Scientist: The target is a bacterial RES domain-containing protein: MQVWRLSKRKYALTAFSGEGTQKVGGRWTPVGFRAVYTSSSLALAALELLVHASKEEIGKGFVAVSAEVPNHLQIDEISLDPLPDNWRETPAPIILSSFGQEWLASGQTAVLSIPSAVIPAERNFLLNPQHPQFAKIAINQPEPFTFDSRLDEN

The starting minibinder is: MIYTLEQVRKVAKEVLEENGYEDLFPDYEESDYKLFRRAAAEEYKAEGGKKSFRDVLKATTEYIIFAEMAQAQ

All structures here are computed, so every effect on binding is a prediction rather than a measurement.

The first round is A67I/M69Y in binder helix 4. A67 grazes target V24, while M69 rests against target Y11 and hydrogen-bonds through its backbone to target R5. What's the verdict?

Colleague: Unfavourable, with far weaker predicted binding, so the starting design remains the baseline. The variant has no reliable placement on the target. The added bulk may crowd this helix face, but neither mutation can be blamed alone.

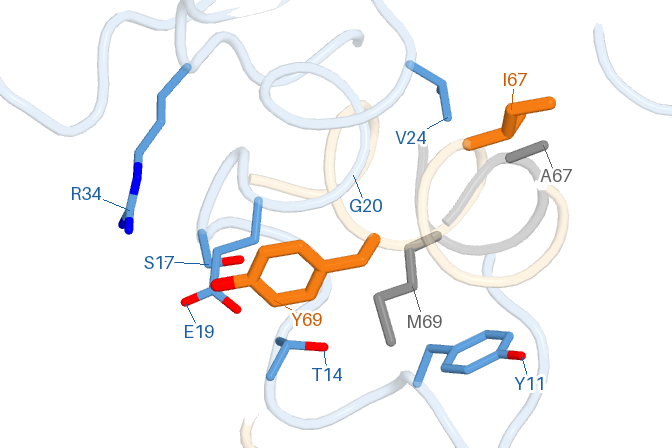
A67I/M69Y overlaid on the earlier pose near target Y11, G20 and V24, with old side chains gray, new ones orange and target residues blue. In every panel, a dashed line is a polar contact in that particular model; the description keeps to bonds found in a majority of the models.

Scientist: In helix 2, D27 lies against target K10. Does D27Y leave affinity intact?

Colleague: Predicted affinity actually increases, making this the baseline. Y27 still meets target K10, perhaps offering more surface to the lysine's hydrocarbon stem. Elsewhere, binder F66 gains packing with target V24, and binder Q73 touches and hydrogen-bonds to target N124.

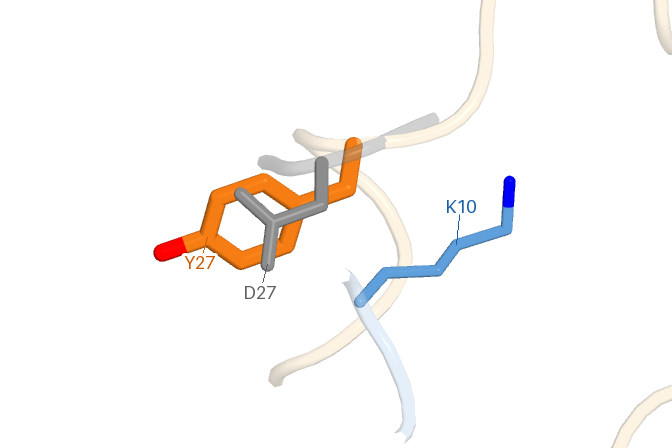
D27Y beside target K10.

Scientist: D32 in helix 3 forms salt bridges with target K10 and K60. Would D32W make binding worse or better?

Colleague: Far worse in the prediction, so D32 stays. No convincing bound arrangement emerges, plausibly because a bulky, neutral ring cannot replace a carboxylate paired with lysines.

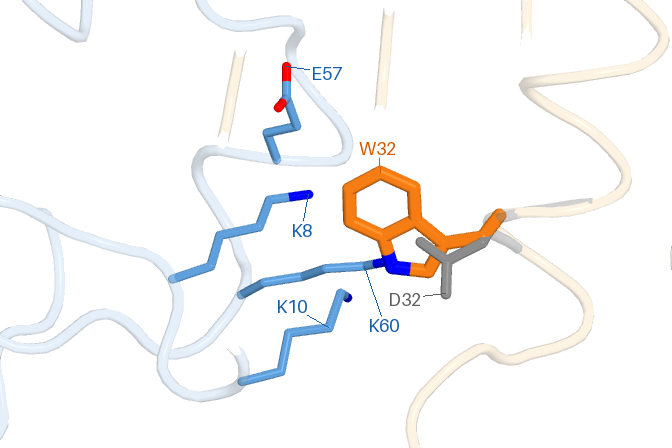
D32W overlaid on the earlier pose near target K8, K10, E57 and K60.

Scientist: E43 in helix 3 has no lasting target contact, and Q71 in the tail touches target L49. Is binding gained or reduced with E43Q/Q71N?

Colleague: Neither; predicted binding is about the same, and the baseline stands. Q43 makes no steady contact, while N71 hydrogen-bonds to the backbone of target L6 and, through its own backbone, to target R5. Binder M69 picks up target E19. However, binder R38 loses its salt bridge to target E56, and binder Q73 loses its packing with target E48 and hydrogen bond to target N124. The gains and losses may cancel.

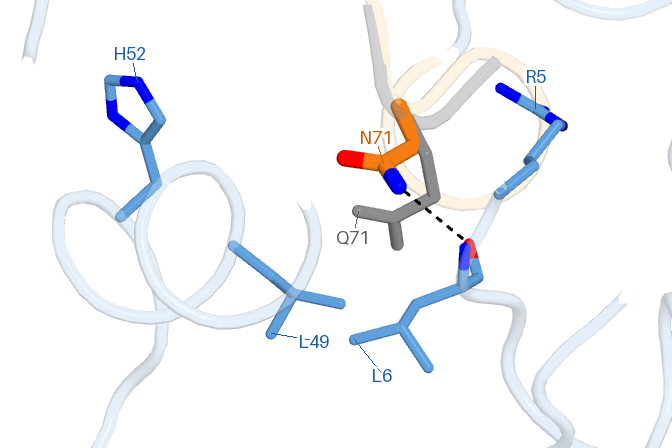
Q71N among target R5, L6, L49 and H52.

Scientist: Y27 leans on target K10, and L35 in helix 3 just brushes target E56. Judge Y27E/L35K: does binding drop?

Colleague: No, it is predicted to climb, and both mutations enter the baseline. E27 keeps the packing with target K10. K35 forms a salt bridge with target E57, although it also approaches the like-charged target K8. Better charge matching may help, but this round cannot divide the credit.

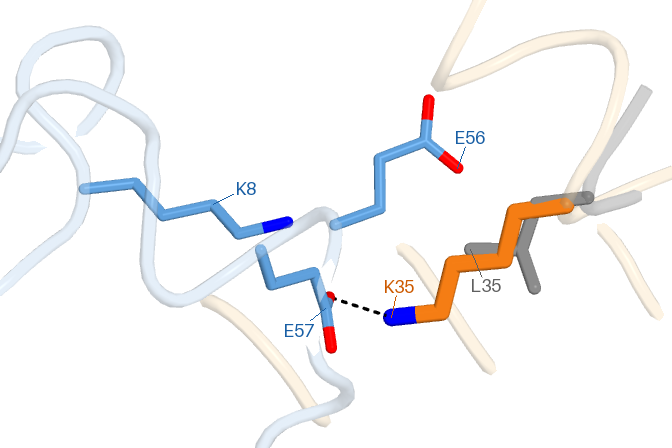
L35K near target K8, E56 and E57.

Scientist: F66 in helix 4 sits against target K23 and V24. What's the verdict on F66I?

Colleague: Unfavourable, with much weaker modelled binding, so F66 is kept. I66 touches the same residues. Target K23 trades its hydrogen bond from binder N19 to binder Y21, and binder Y28 stops packing against target Y11. A branched side chain probably fits here less well than a flat ring, unsettling the surroundings.

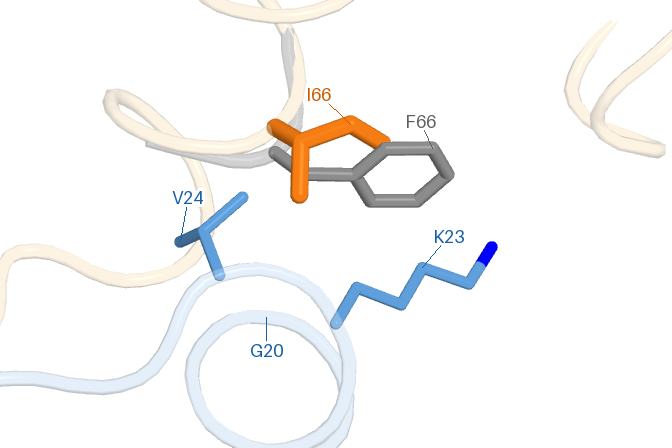
F66I beside target G20, K23 and V24.

Scientist: Y21 in helix 2 touches and hydrogen-bonds to target E19. E68 in helix 4 nestles against target K8 and Y11, with a salt bridge to the first and a hydrogen bond to the second, despite the acidic target E57 nearby. Does Y21Q/E68D leave affinity intact?

Colleague: No, expected affinity drops sharply, and the pair is discarded. There is no trustworthy pose. Aspartate may be too short to reach the glutamate's partners, though losing the ring at 21 could also matter.

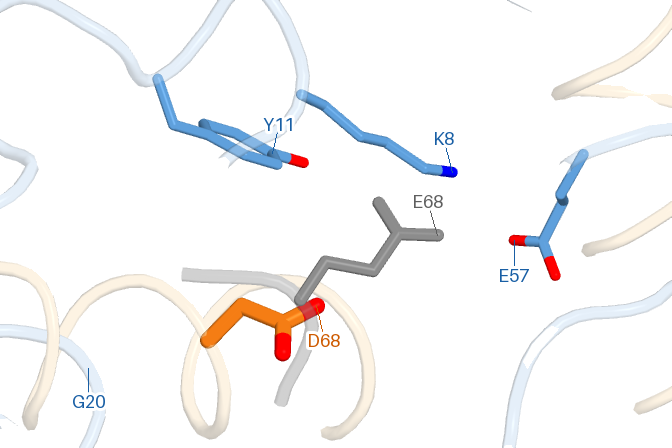
E68D overlaid on the earlier pose near target K8, Y11, G20 and E57.

Scientist: T61 in helix 4 makes no consistent target contact. Would T61I make binding worse or better?

Colleague: Neither, by the prediction, so the baseline is unchanged. I61 doesn't engage the target either, which likely explains it.

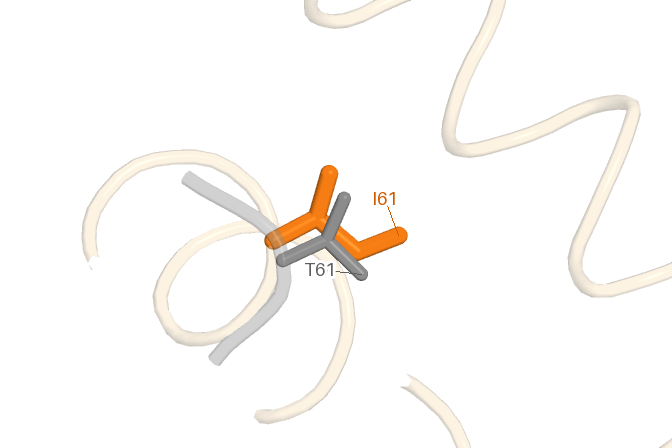
T61I, with no target residue near enough to draw.

Scientist: E22 in helix 2 also lacks a regular target partner. Is binding gained or reduced with E22A?

Colleague: Neither; computed binding hardly moves, and E22 stays. Alanine finds no partner, and the charge seems dispensable here.

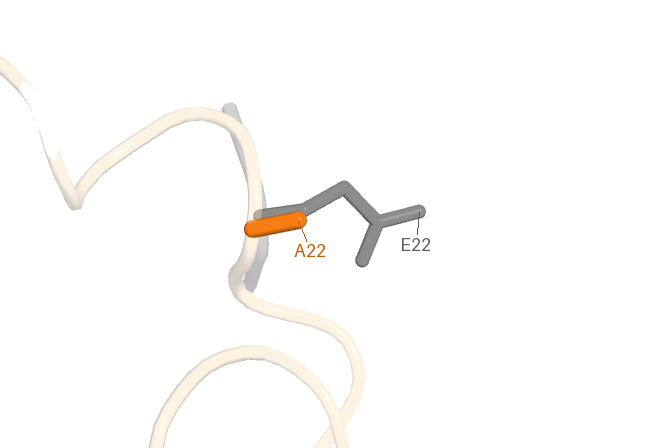
E22A, with no target residue within drawing range.

Scientist: Y21 has its packing and hydrogen bond with target E19, while A59 in helix 4 has no stable contact. Judge Y21H/A59E: does binding drop?

Colleague: No, it holds steady in the prediction, and the baseline stands. H21 preserves both interactions, suggesting that another polar ring can serve. E59 stays unengaged, and binder F66 adds contact with target E19.

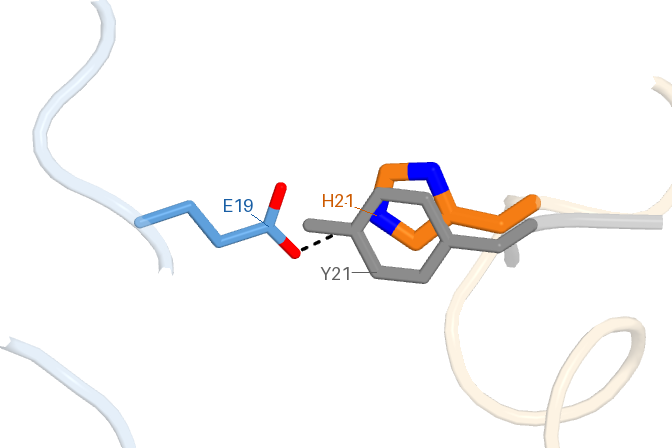
Y21H beside target E19.

Scientist: The terminal Q73 lies against target Y37, E48 and N124. It hydrogen-bonds to that asparagine and, through its backbone, to target R27. What's the verdict on Q73Y?

Colleague: Neutral. Predicted binding is essentially unchanged, and Q73 remains. Y73 gives up those contacts and settles against target H52. Either the new packing compensates, or the glutamine's network contributes less than it appears to.

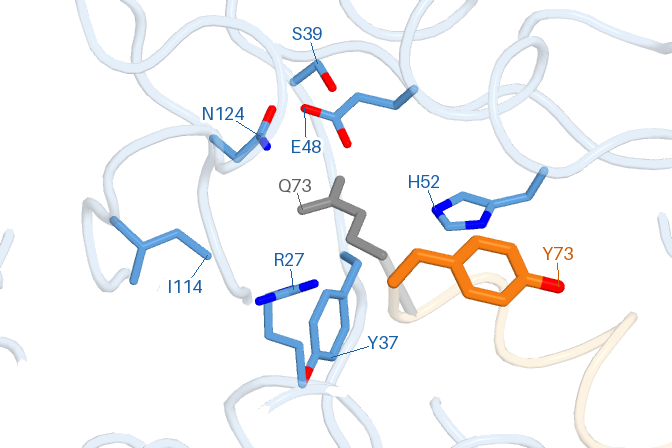
Q73Y among target R27, Y37, E48, H52 and N124.

Scientist: Loop residue E29 forms a salt bridge with target K60. A70 in helix 4 tucks against target G20 and T21, its backbone hydrogen-bonded to target R5. Does E29Y/A70V leave affinity intact?

Colleague: No, modelled affinity falls steeply, and neither is kept. The binder finds no dependable position. Valine may overfill a space suited to a methyl group, but tyrosine also removes a charge, so the cause is unresolved.

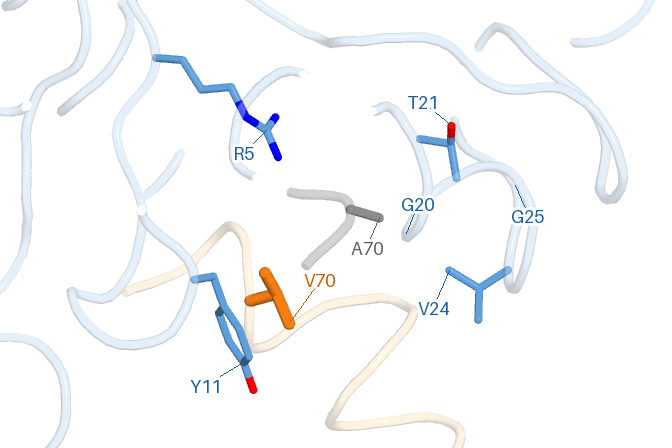
A70V overlaid on the earlier pose near target R5, G20, T21 and V24.

Scientist: E27 rests on target K10. Would E27Q make binding worse or better?

Colleague: Neither is predicted, so E27 stays. Q27 packs the same way without a charge. Since tyrosine outperforms the short aspartate here, reach and surface probably matter more than acidity.

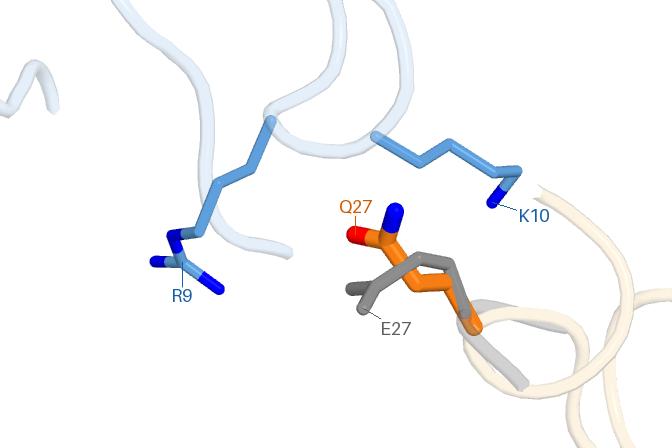
E27Q beside target R9 and K10.

Scientist: K35 pairs with target E57 while sitting near the positive target K8. Is binding gained or reduced with K35H?

Colleague: Neither; expected binding is similar, and the baseline keeps K35. H35 has no persistent contact. Losing an attraction and a repulsion together may balance out, and the salt bridge appears optional.

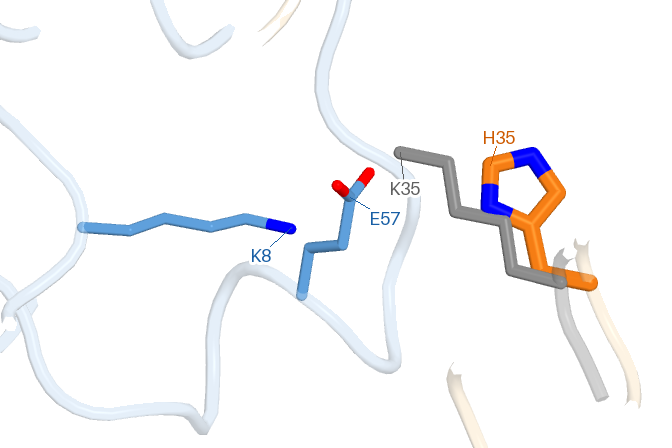
K35H near target K8 and E57.

Scientist: A67 skims target V24, and Q71 lightly touches target R5, L6, Y37 and L49. Judge A67Y/Q71I: does binding drop?

Colleague: Yes, predicted binding drops a long way, so both are set aside. Y67 only grazes target V24 and H52, while I71 packs against target L49 and H52, and binder Q73 reaches target G26. Meanwhile, binder K35 loses its salt bridge, binder E68 its packing with target K8, and binder A70 its backbone bond to target R5. The new side chains may lever helix 4 out of place, though their effects aren't separated.

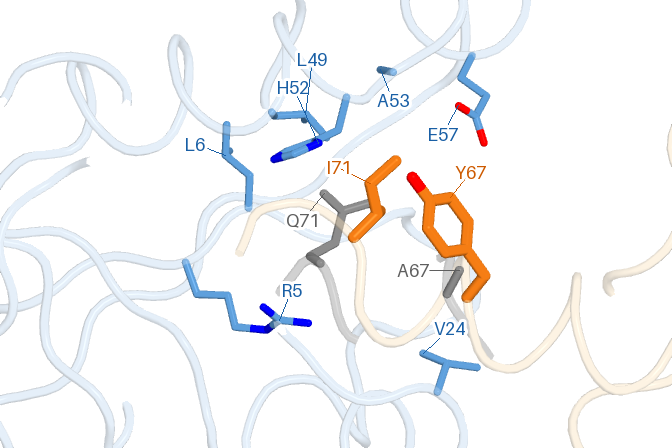
A67Y/Q71I among target R5, V24, L49 and H52.

Scientist: In this baseline, D32 makes a salt bridge with target K10. What's the verdict on D32R?

Colleague: Unfavourable, with far weaker computed binding, so D32 remains. The binder takes a different pose, in which R32 has no steady partner. Reversing the charge probably turns attraction to the lysine into repulsion.

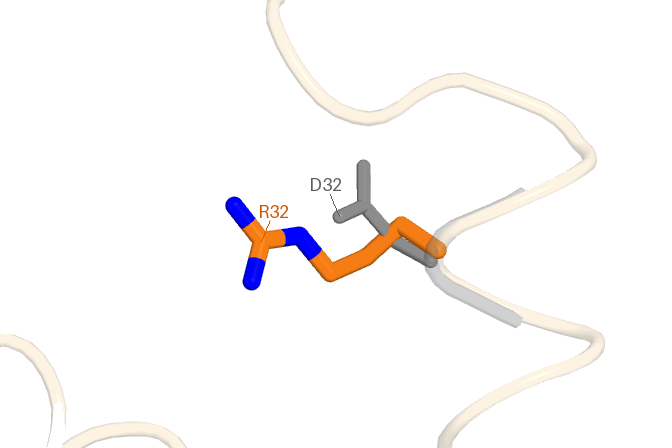
D32R with the old binder overlaid on the new pose and no target residue close enough to draw.

Scientist: D32 has that bridge, and Q73 contacts target R27, Y37, E48 and N124. Does D32E/Q73N leave affinity intact?

Colleague: No, predicted affinity drops heavily, and the baseline stands. No credible pose is found, even though both mutations conserve chemistry. Because position 73 tolerates tyrosine, I suspect the extra length at 32, but D32E isn't tried alone.

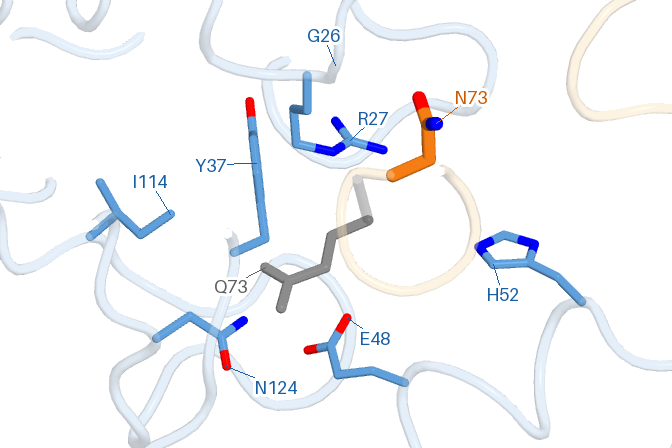
Q73N among target R27, Y37, E48 and N124.

Scientist: The binder's own K10, in helix 1, has no sustained target contact. A72 in the tail touches target Y37 and shares a backbone-to-backbone hydrogen bond with target R27. Would K10E/A72P make binding worse or better?

Colleague: Much worse, as modelled, so neither is adopted. Binder E10 remains unengaged, while binder E62 gains contact with target K23. P72 packs against target G26 and Y37, but the backbone bond is gone. Proline lacks an amide hydrogen and restricts the backbone, a plausible cause, although the charge reversal could contribute.

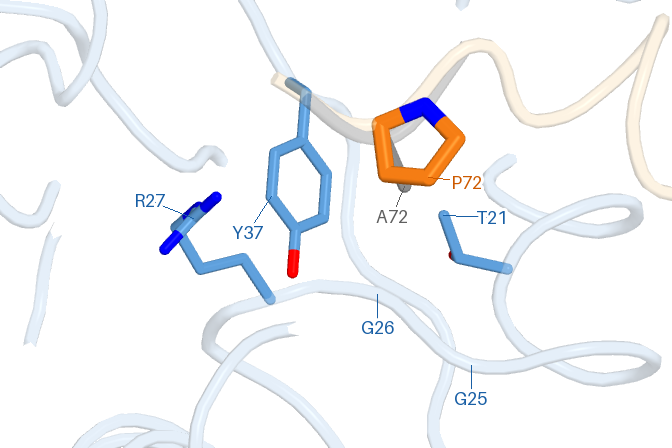
A72P beside target G26, R27 and Y37.

Scientist: E29 in the loop pairs with target K60. Is binding gained or reduced with E29D?

Colleague: Neither; predicted binding is about level, and E29 stays. D29 keeps the salt bridge, perhaps because the loop and the flexible lysine accommodate a shorter acid.

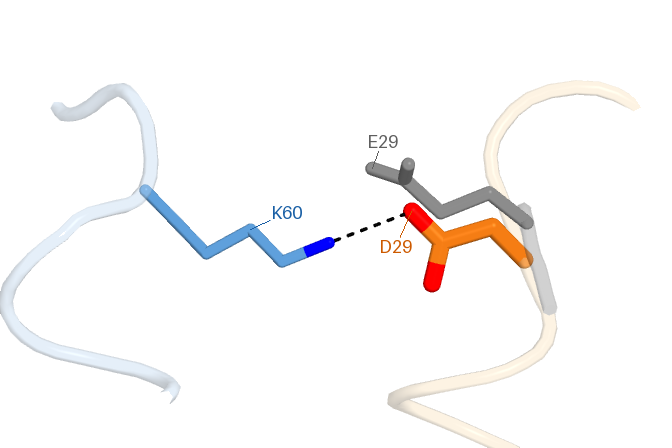
E29D beside target K60.

Scientist: Which design comes out best overall?

Colleague: The one carrying D27E/L35K relative to the start, reached through D27Y and then Y27E/L35K. It is predicted to bind far better than the starting design, with a confidently modelled interface.

Its sequence is: MIYTLEQVRKVAKEVLEENGYEDLFPEYEESDYKKFRRAAAEEYKAEGGKKSFRDVLKATTEYIIFAEMAQAQ

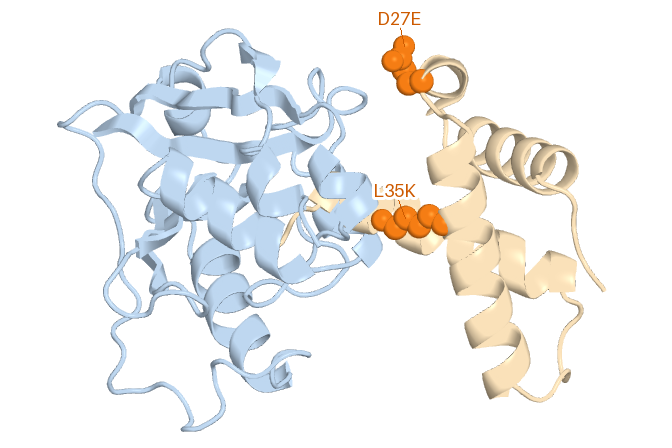
The final complex, with the target pale blue, the binder pale orange and the D27E/L35K side chains as orange spheres.

Scientist: So what does this target want from a binder?

Colleague: The predictions favour acids facing the target's K10 and K60. Aspartate at binder position 32 is the clearest preference, while 29 accepts either acid. Position 27 seems to want more reach than aspartate offers, with or without a charge. Lysine at 35 can pair with target E57, but histidine does about as well.

They also favour aromatic rings: phenylalanine at 66 against target K23 and V24, and tyrosine or histidine at 21 to hydrogen-bond with target E19.

Around the end of helix 4, they favour keeping binder A67 and A70 small, E68 and M69 against target Y11, and the backbone able to bond with target R5 and R27. That argues against added bulk there or proline at 72, though this evidence comes from paired mutations. Binder positions 22, 43, 59, 61 and 73 can tolerate change, without predicted gain. The clearest things to avoid are a bulky or positive residue at 32 and trading the ring at 66 for isoleucine.